The binder covered a mixed surface on its target, thioredoxin-like isoform X1 from Hyloidea: a helix bearing both charged and nonpolar side chains, a small hydrophobic patch on another helix, and a turn leading into a strand. The binder itself was a helical minibinder of 90 residues.

Target sequence: MEQIDDKQSMERVLRDAGEKPVVFSFISYSCPYCKSLLSLLENICQEMPGVIFKTVNAKVSGDLMNAFGITGVPHTFLFKNGIKLYEVIGANKDLLLKYLMEIKS

Starting binder sequence: MSKEEKKKIKLSKLLLEFAKKIKNKPIKFMQEQFARQFKKYPAKLVVKNFIDYVKIFGSGGEYEKKLKKDGISKKEFKKFLKELQKEANQ

Structure prediction before any mutation:
Amino acid sequence: MEQIDDKQSMERVLRDAGEKPVVFSFISYSCPYCKSLLSLLENICQEMPGVIFKTVNAKVSGDLMNAFGITGVPHTFLFKNGIKLYEVIGANKDLLLKYLMEIKS
Amino acid sequence: MSKEEKKKIKLSKLLLEFAKKIKNKPIKFMQEQFARQFKKYPAKLVVKNFIDYVKIFGSGGEYEKKLKKDGISKKEFKKFLKELQKEANQ
Repeated sequence: MEQIDDKQSMERVLRDAGEKPVVFSFISYSCPYCKSLLSLLENICQEMPGVIFKTVNAKVSGDLMNAFGITGVPHTFLFKNGIKLYEVIGANKDLLLKYLMEIKS
Repeated sequence: MSKEEKKKIKLSKLLLEFAKKIKNKPIKFMQEQFARQFKKYPAKLVVKNFIDYVKIFGSGGEYEKKLKKDGISKKEFKKFLKELQKEANQ
């Protein structure tokens, strides 16, 4: 699962996604809740090849953190067709799975 | 023609008029995305997303700098964004 850390890379991912859903998860590798979420995301990524998954390392992506107005991790955004459709605050795995099923349909 | 369809037509016209003034690729990309998005989503959602996109990816003044090269002032761009939001919310 690829890490992106700047606005230009995130814009490129969105531009190149076509109709595929795109999931951006803002994380820190020192956060236990983020480690748990990352394990789930890695499994989901293998099972859903039609969905693009990227991580954003909050420790080195201050511009992206500020641009999205987020102050804590984990924080996940789900896009489709260039539109931000869903947002998951924290490591709420059940809500993330619900939104993934909705965005694929 | 429905109220929603009339709104999308007016929004598309506003975007097209502004896009004729620009050579900036990110804004042109958003024009193309508007057409695809209007086929699938309500106008209010599409415009909100565009304004959010400008705030997120233009937060350092990146679009204002590019638009200035095309002779488009910061004030003119902000007026355009307000017109889009007003029309989408009617």

The first of those target helices presented K7, M10, E11, L14 and R15, with E19 just beyond it. Target A67 and F68 formed the patch, and N81, G82, I83 and K84 the turn and strand.

All structures and binding outcomes here were computed, not measured. Each round changed the parent sequence, meaning the best design up to that point.

## Round 1: Positions 37, 49, 56 and 62

Variant Q37V+N49S+I56P+E62R showed a large loss in predicted affinity. It could not be placed reliably on the target. In the parent sequence, Q37 and N49 had hydrogen-bonded to the target's backbone, I56 had rested on target A67 and F68, and E62 had paired with target K7. Proline may have disrupted helix 3, and arginine may have repelled K7, but no single change could be blamed.

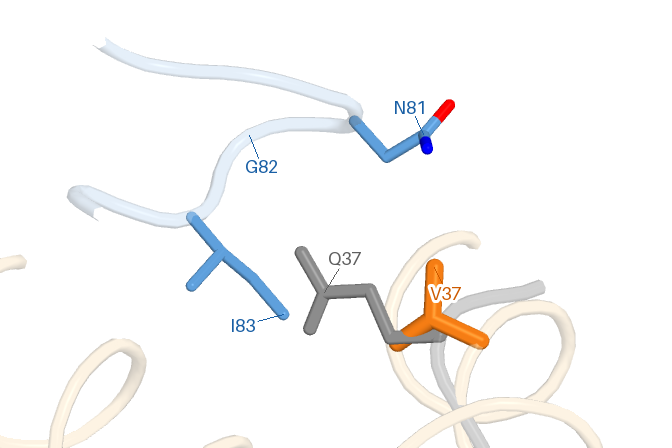
Q37V overlaid on the parent pose near target N81, G82 and I83, with the old side chain gray, the new one orange and the target blue. Only one of the repeated predictions is pictured each time, with dashes for its possible hydrogen bonds; the text goes by what most predictions agree on, which may be fewer bonds.

## Round 2: Position 33

The outcome of Q33M for predicted engagement of the target was a large improvement. The glutamine, on helix 2, had only grazed target N81 and G82, whereas methionine lay against N81. Binder F34 now reached target G82, and P26 and M30 reached target R15, although Q37 and Y41 lost their hydrogen bonds to target N81. A flexible, nonpolar side chain probably helped helix 2 settle against the turn. Q33M entered the parent sequence.

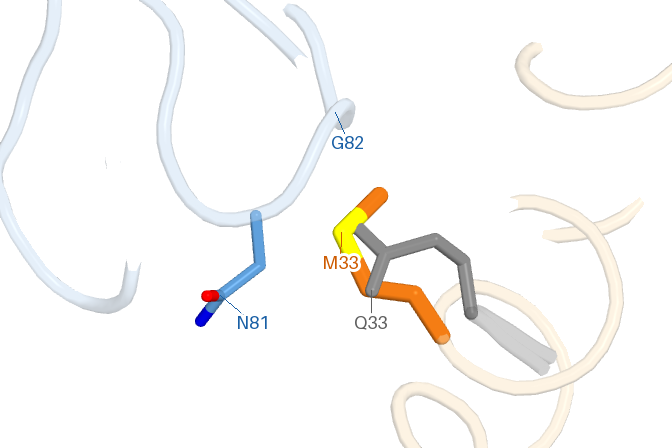
Q33M beside target N81 and G82.

## Round 3: Position 53

If I had to sum up the prediction for Y53E in a word, it'd be worse, and by a wide margin. The tyrosine, on helix 3, had leaned on target E11 and hydrogen-bonded to it. Glutamate instead put negative charge beside negative charge, a likely source of repulsion. Binder P26, M30 and M33 also lost their new packing, and the change was dropped.

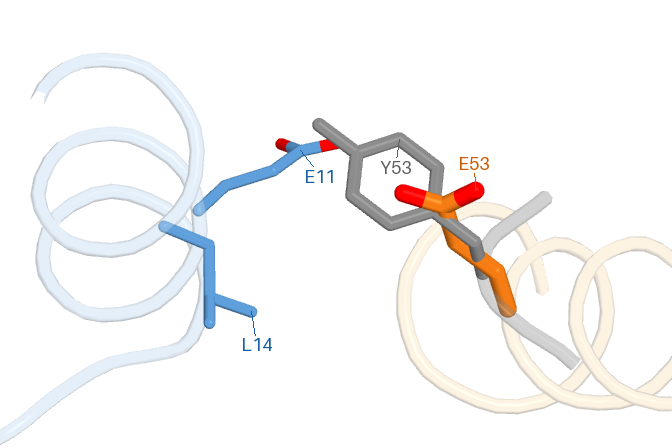
Y53E with target E11 and L14.

## Round 4: Positions 37, 45, 49 and 56

Variant Q37K+L45H+N49D+I56L fell steeply in predicted affinity and was discarded. No dependable binding arrangement emerged. Binder Q37, L45 and N49 had all touched target I83, while I56 had covered the hydrophobic patch. Surrounding an isoleucine with charged and polar groups was plausibly costly, though the changes were not tested separately.

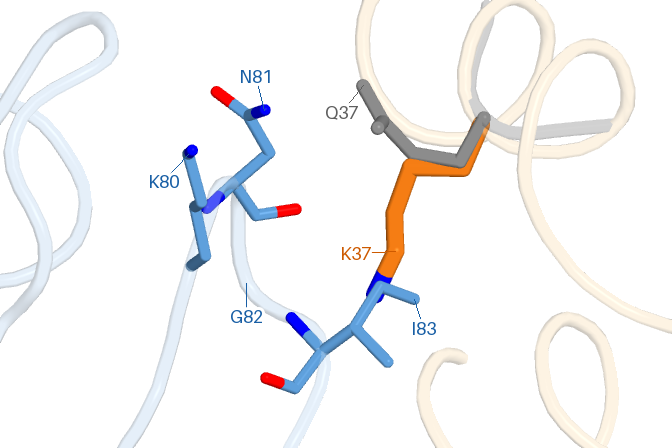
Q37K superimposed on the parent pose, with target K80, N81, G82 and I83.

## Round 5: Positions 26, 37, 56 and 88

The outcome of P26E+Q37A+I56V+A88G for modelled binding was an improvement. On helix 2, E26 kept proline's contact with target R15 and added a salt bridge, while the smaller A37 left target N81 but still touched I83. V56 covered target A67 and F68 as isoleucine had. Position 88, on helix 5, had no lasting contact before or after.

Nearby, binder Y41 regained its hydrogen bond to target N81, and M33 extended its packing to target G82, although M30 left target R15. The gain belonged to the combination, and all four changes were carried forward.

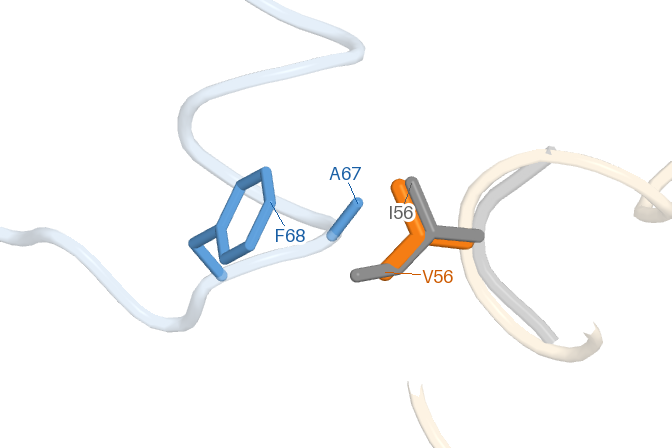
I56V next to target A67 and F68.

## Round 6: Position 37

In a word, the prediction for A37L was worse, and greatly so. Leucine touched target N81 as well as I83, but binder F34 lost its packing against target G82 and I83, and Y41 its packing against target N81. The branched side chain may have won its place by displacing its neighbours. Alanine stayed.

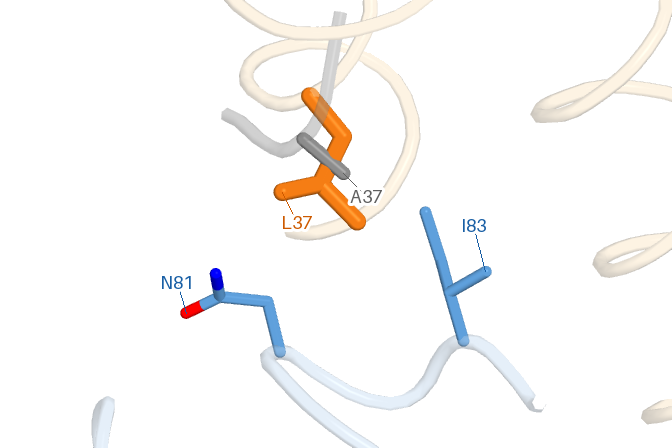
A37L with target N81 and I83.

## Round 7: Position 33

Variant M33F brought a large drop in predicted affinity. Methionine had lain over target N81 and G82, whereas the ring sat over G82 and I83, the very residues that binder F34 now lost. E26 also stopped packing against target R15. The rigid ring apparently competed with F34 where the pliable methionine had fitted beside it, and M33 was retained.

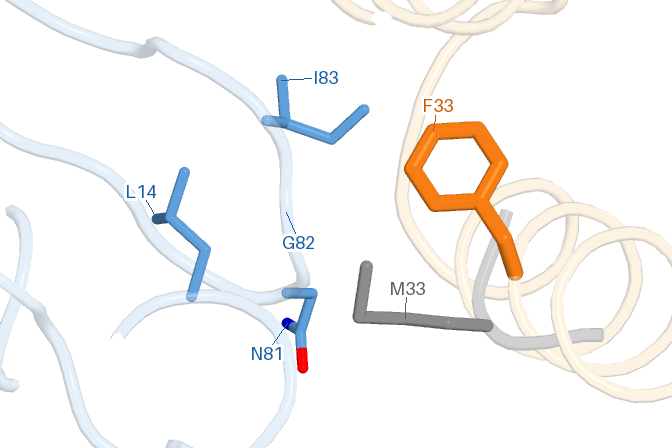
M33F among target L14, N81, G82 and I83.

## Round 8: Position 57

The outcome of F57W for computed engagement of the target was a loss. On helix 3, tryptophan kept phenylalanine's contacts with target K7, M10, E11 and L14 and added a hydrogen bond to the K7 backbone. However, binder Y63 lost its hydrogen bond to target E11, Y53 left target L14, and F34 left target G82. Accommodating the larger ring seemed to cost more than it returned, and F57 stayed.

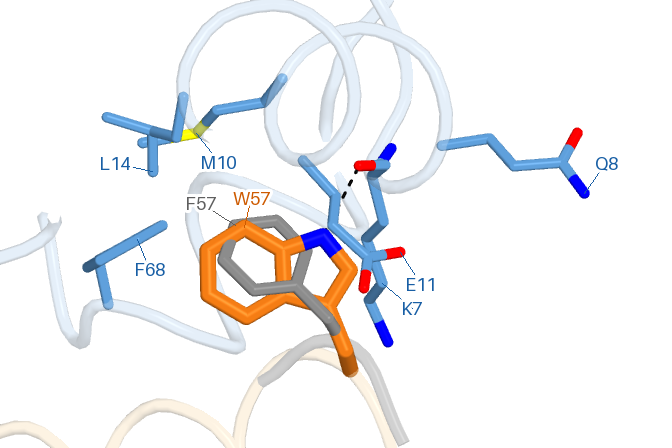
F57W with target K7, Q8, M10, E11, L14 and F68.

## Round 9: Positions 34, 45, 49 and 53

My word for F34H+L45Q+N49R+Y53A would be worse, with a severe predicted loss. The variant had no trustworthy placement and was set aside. Binder F34, L45 and N49 had enclosed target I83, and Y53 had held target E11 and L14. Making that enclosure more polar while removing the tyrosine ring may have undermined both regions together.

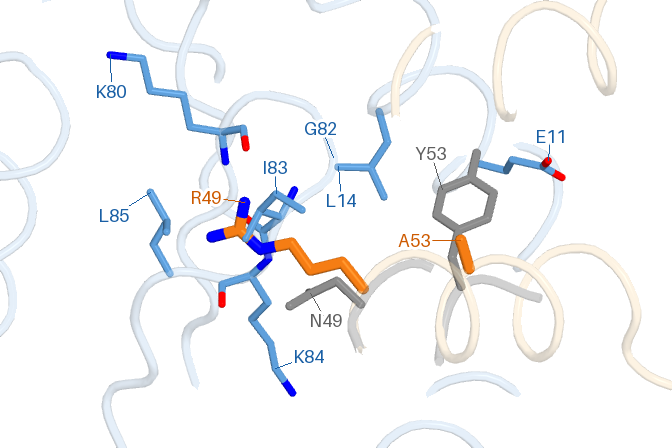
N49R and Y53A laid over the parent pose, with target E11, L14, K80, G82, I83, K84 and L85.

## Round 10: Positions 33, 53, 56 and 57

Variant M33Y+Y53N+V56Y+F57I also lost heavily in predicted affinity. Its position on the target was too uncertain to read new contacts. The changes put bulky rings where M33 had met the turn and V56 the hydrophobic patch, and removed those that had covered target E11 and L14. A poor match of shapes was a reasonable guess, and the parent sequence stood.

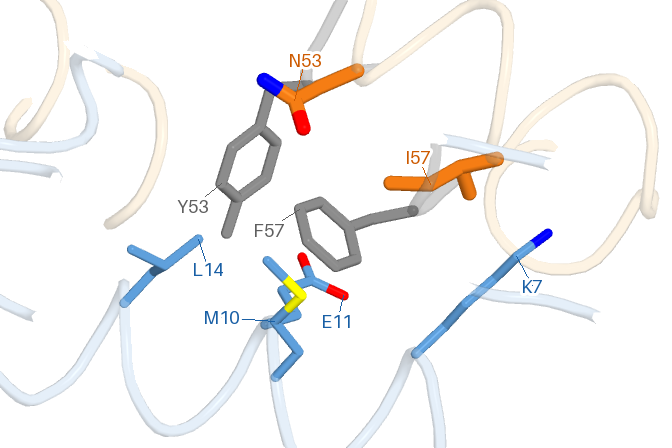
Y53N and F57I overlaid on the parent pose, beside target K7, M10, E11 and L14.

## Round 11: Position 26

The outcome of E26K for predicted engagement was essentially no change. Lysine still lay against target R15, but the salt bridge gave way to neighbouring positive charges. This tolerance suggested that the bridge contributed little, as is common for ion pairs exposed to water, and argued against crediting it with the gain in round 5. The parent sequence kept E26.

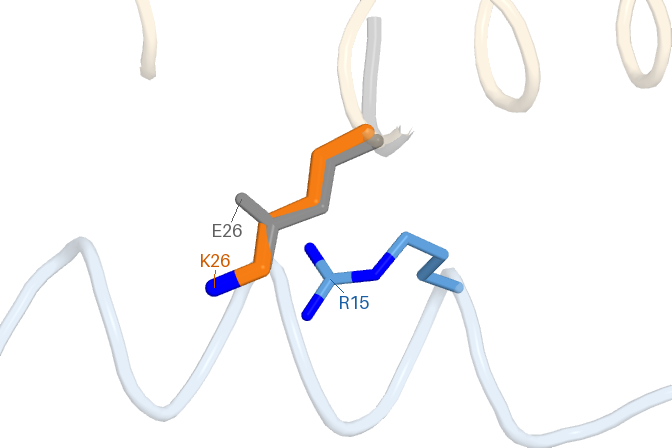
E26K beside target R15.

## Round 12: Positions 48, 52, 59 and 84

If one word had to cover the prediction for K48E+D52E+S59A+L84V, it'd be neutral. Unlike the shorter aspartate, E52 on helix 3 reached target F68 and formed a salt bridge with target K84. In the following loop, A59 gave up serine's hydrogen bond to target K7. Binder positions 48 and 84 made no persistent contact in either form. The effects may have cancelled or each been small, and none of the changes was kept.

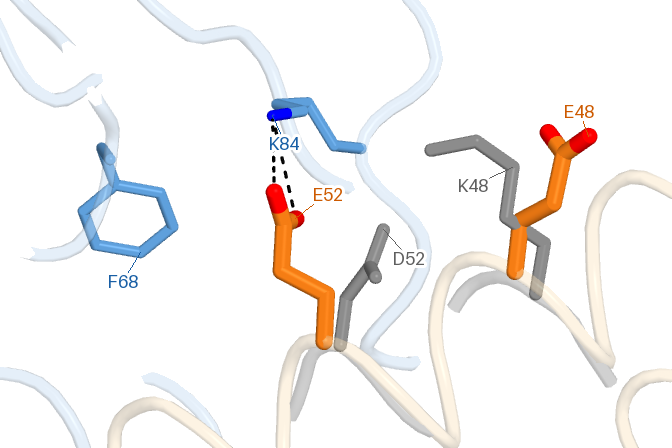
D52E and K48E with target F68 and K84.

## Round 13: Positions 20, 53, 59 and 79

Variant K20S+Y53A+S59G+K79N came out level with the parent sequence in predicted affinity. A53 no longer held target E11 and L14, and G59 lost the hydrogen bond to target K7. Binder positions 20 and 79 remained outside the interface.

Meanwhile, binder M30 gained contact with target E11 and R15, perhaps compensating for the missing ring. Although the variant was not adopted, it showed that the well-connected Y53 was dispensable in this setting.

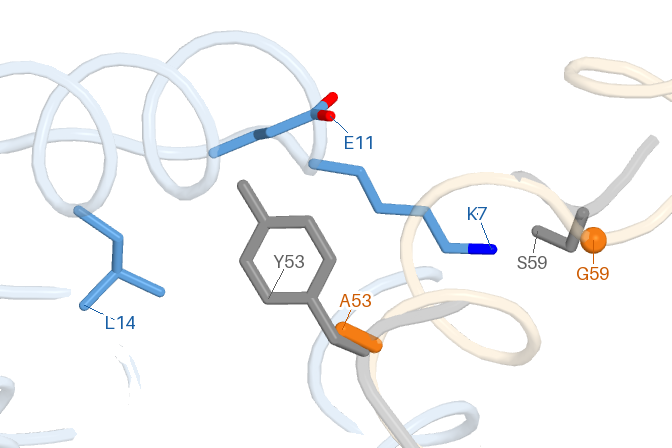
Y53A and S59G near target K7, E11 and L14.

## Round 14: Positions 37, 53, 59 and 63

For modelled engagement of the target, the outcome of A37G+Y53L+S59K+Y63D was a loss. G37 lost contact with target I83, L53 switched from target E11 and L14 to F68, and K59 merely brushed target K7. On helix 4, D63 lacked tyrosine's hydrogen bond to target E11. Lost contacts and glycine's tendency to loosen helices could both have contributed. The set was rejected.

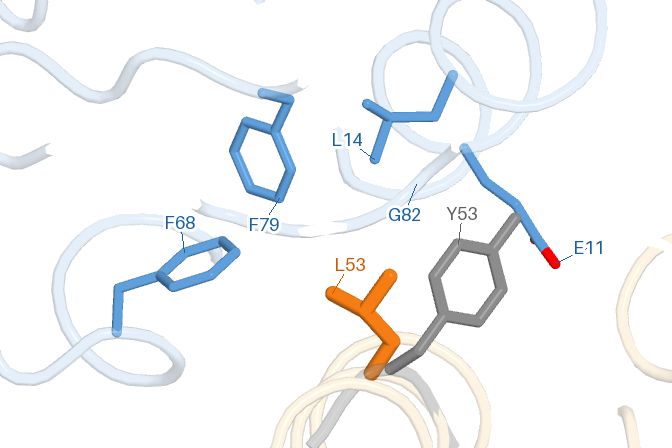
Y53L with target E11, L14, F68, F79 and G82.

## Round 15: Position 49

Summed up in a word, N49I was worse, and the predicted loss was large. This change alone left the binder without a reliable pose. Asparagine, on helix 3, had touched target I83 and hydrogen-bonded to the backbone of target K84. Isoleucine might seem a natural partner for I83, but its side chain cannot make that bond, which probably helped align the helix with the strand. N49 stayed.

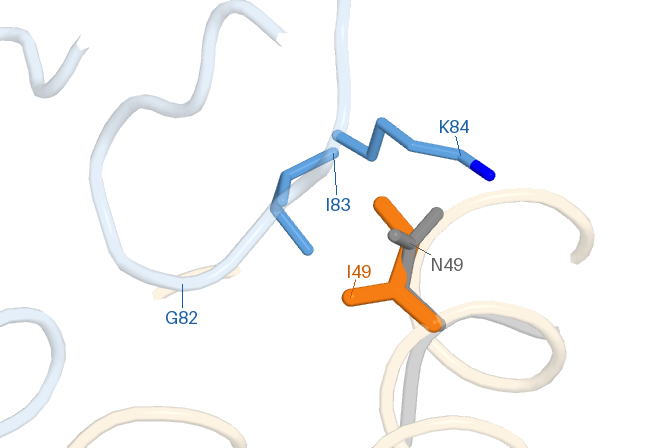
N49I superimposed on the parent pose, with target G82, I83 and K84.

## Round 16: Position 53

Variant Y53K suffered a large loss of predicted affinity. Lysine formed a salt bridge with target E11, but the ring's packing against E11 and L14 disappeared, and binder F34 left target G82. Both charges had now fared badly here, while alanine had been tolerated in one combination. The likely problem was the cost of partly burying a charge near target L14. Tyrosine was retained.

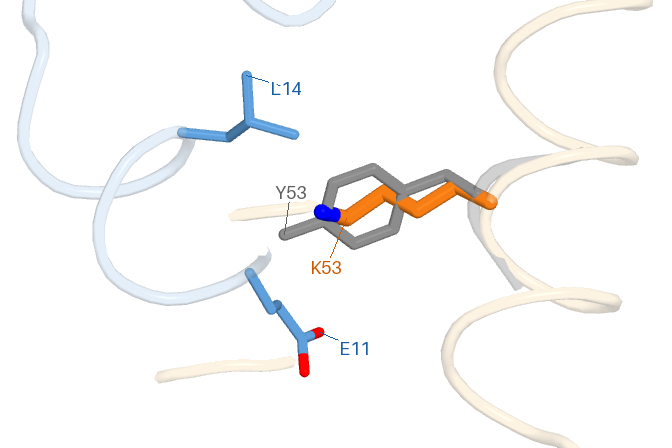
Y53K next to target E11 and L14.

## Round 17: Position 34

The outcome of F34Q for predicted binding was a loss. Phenylalanine, on helix 2, had covered target G82 and I83, whereas glutamine offered a hydrogen bond to the G82 backbone. Binder N49 also bonded to that backbone, and Y53 lost touch with target L14. The added polar contacts apparently could not replace the nonpolar packing, and F34 remained.

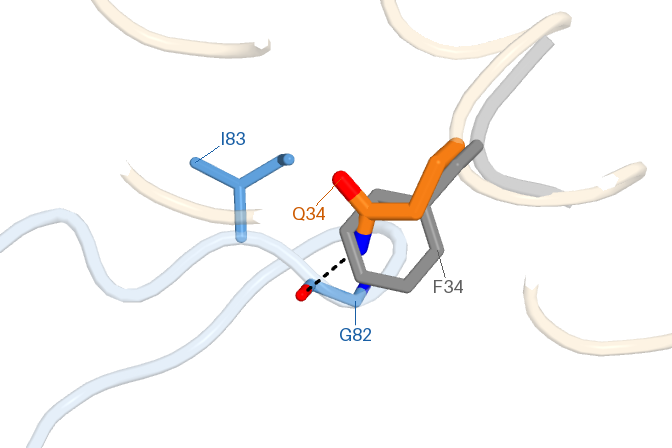
F34Q beside target G82 and I83.

## Round 18: Position 26

If I had to give the prediction for E26Q one word, it'd be neutral. Glutamine kept the packing against target R15 without the salt bridge. Negative, positive and uncharged side chains had thus performed alike, suggesting that charge mattered little here. The parent sequence was unchanged.

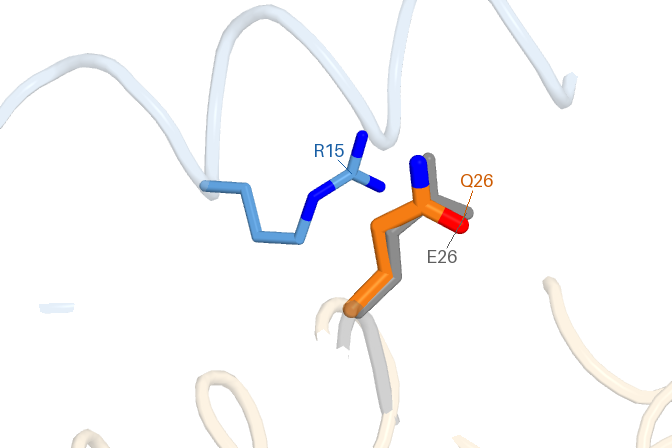
E26Q with target R15.

## What the predictions favored

The best design was the one from round 5, carrying P26E+Q33M+Q37A+I56V+A88G. Its predicted binding was far better than that of the start, and its interface was modelled with confidence.

Final binder sequence: MSKEEKKKIKLSKLLLEFAKKIKNKEIKFMQEMFARAFKKYPAKLVVKNFIDYVKVFGSGGEYEKKLKKDGISKKEFKKFLKELQKEGNQ

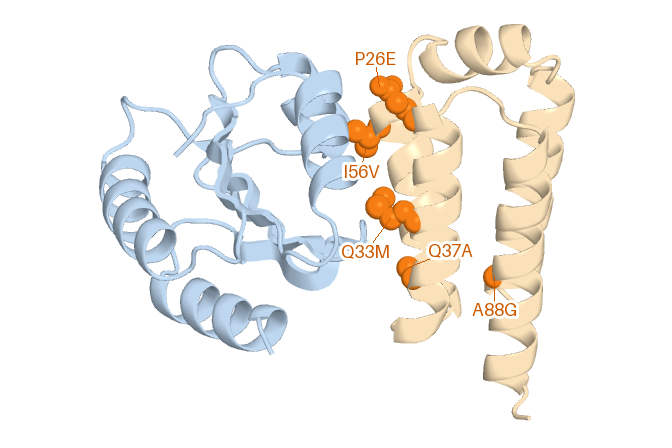
The whole final complex, with the target pale blue, the binder pale orange and side chains that differ from the start as orange spheres.

Above all, the predictions favored a close, mostly nonpolar fit around target N81, G82 and I83. On the binder, this meant flexible methionine at 33, the only change shown to help on its own, with phenylalanine at 34 and a small residue at 37, supported by Y41, L45 and V46. They also favored asparagine at 49, bonded to the target's backbone.

Elsewhere, phenylalanine at binder position 57 suited the target helix from K7 to L14 better than tryptophan, and valine at 56 sufficed for target A67 and F68. Binder Y53 and Y63 hydrogen-bonded to target E11, though Y53 was replaceable in one combination. Position 26 accepted long polar side chains regardless of charge, and the hydrogen bond from S59 appeared optional. Binder F29 against target R15 and K40 paired with target E19 were never varied, so their worth remained unknown.

The predictions disfavored phenylalanine at 33, glutamine at 34, leucine at 37, isoleucine at 49 and either charge at 53. Several of these made new contacts while their neighbours lost old ones, so a change was best judged by its effect on the whole modelled interface.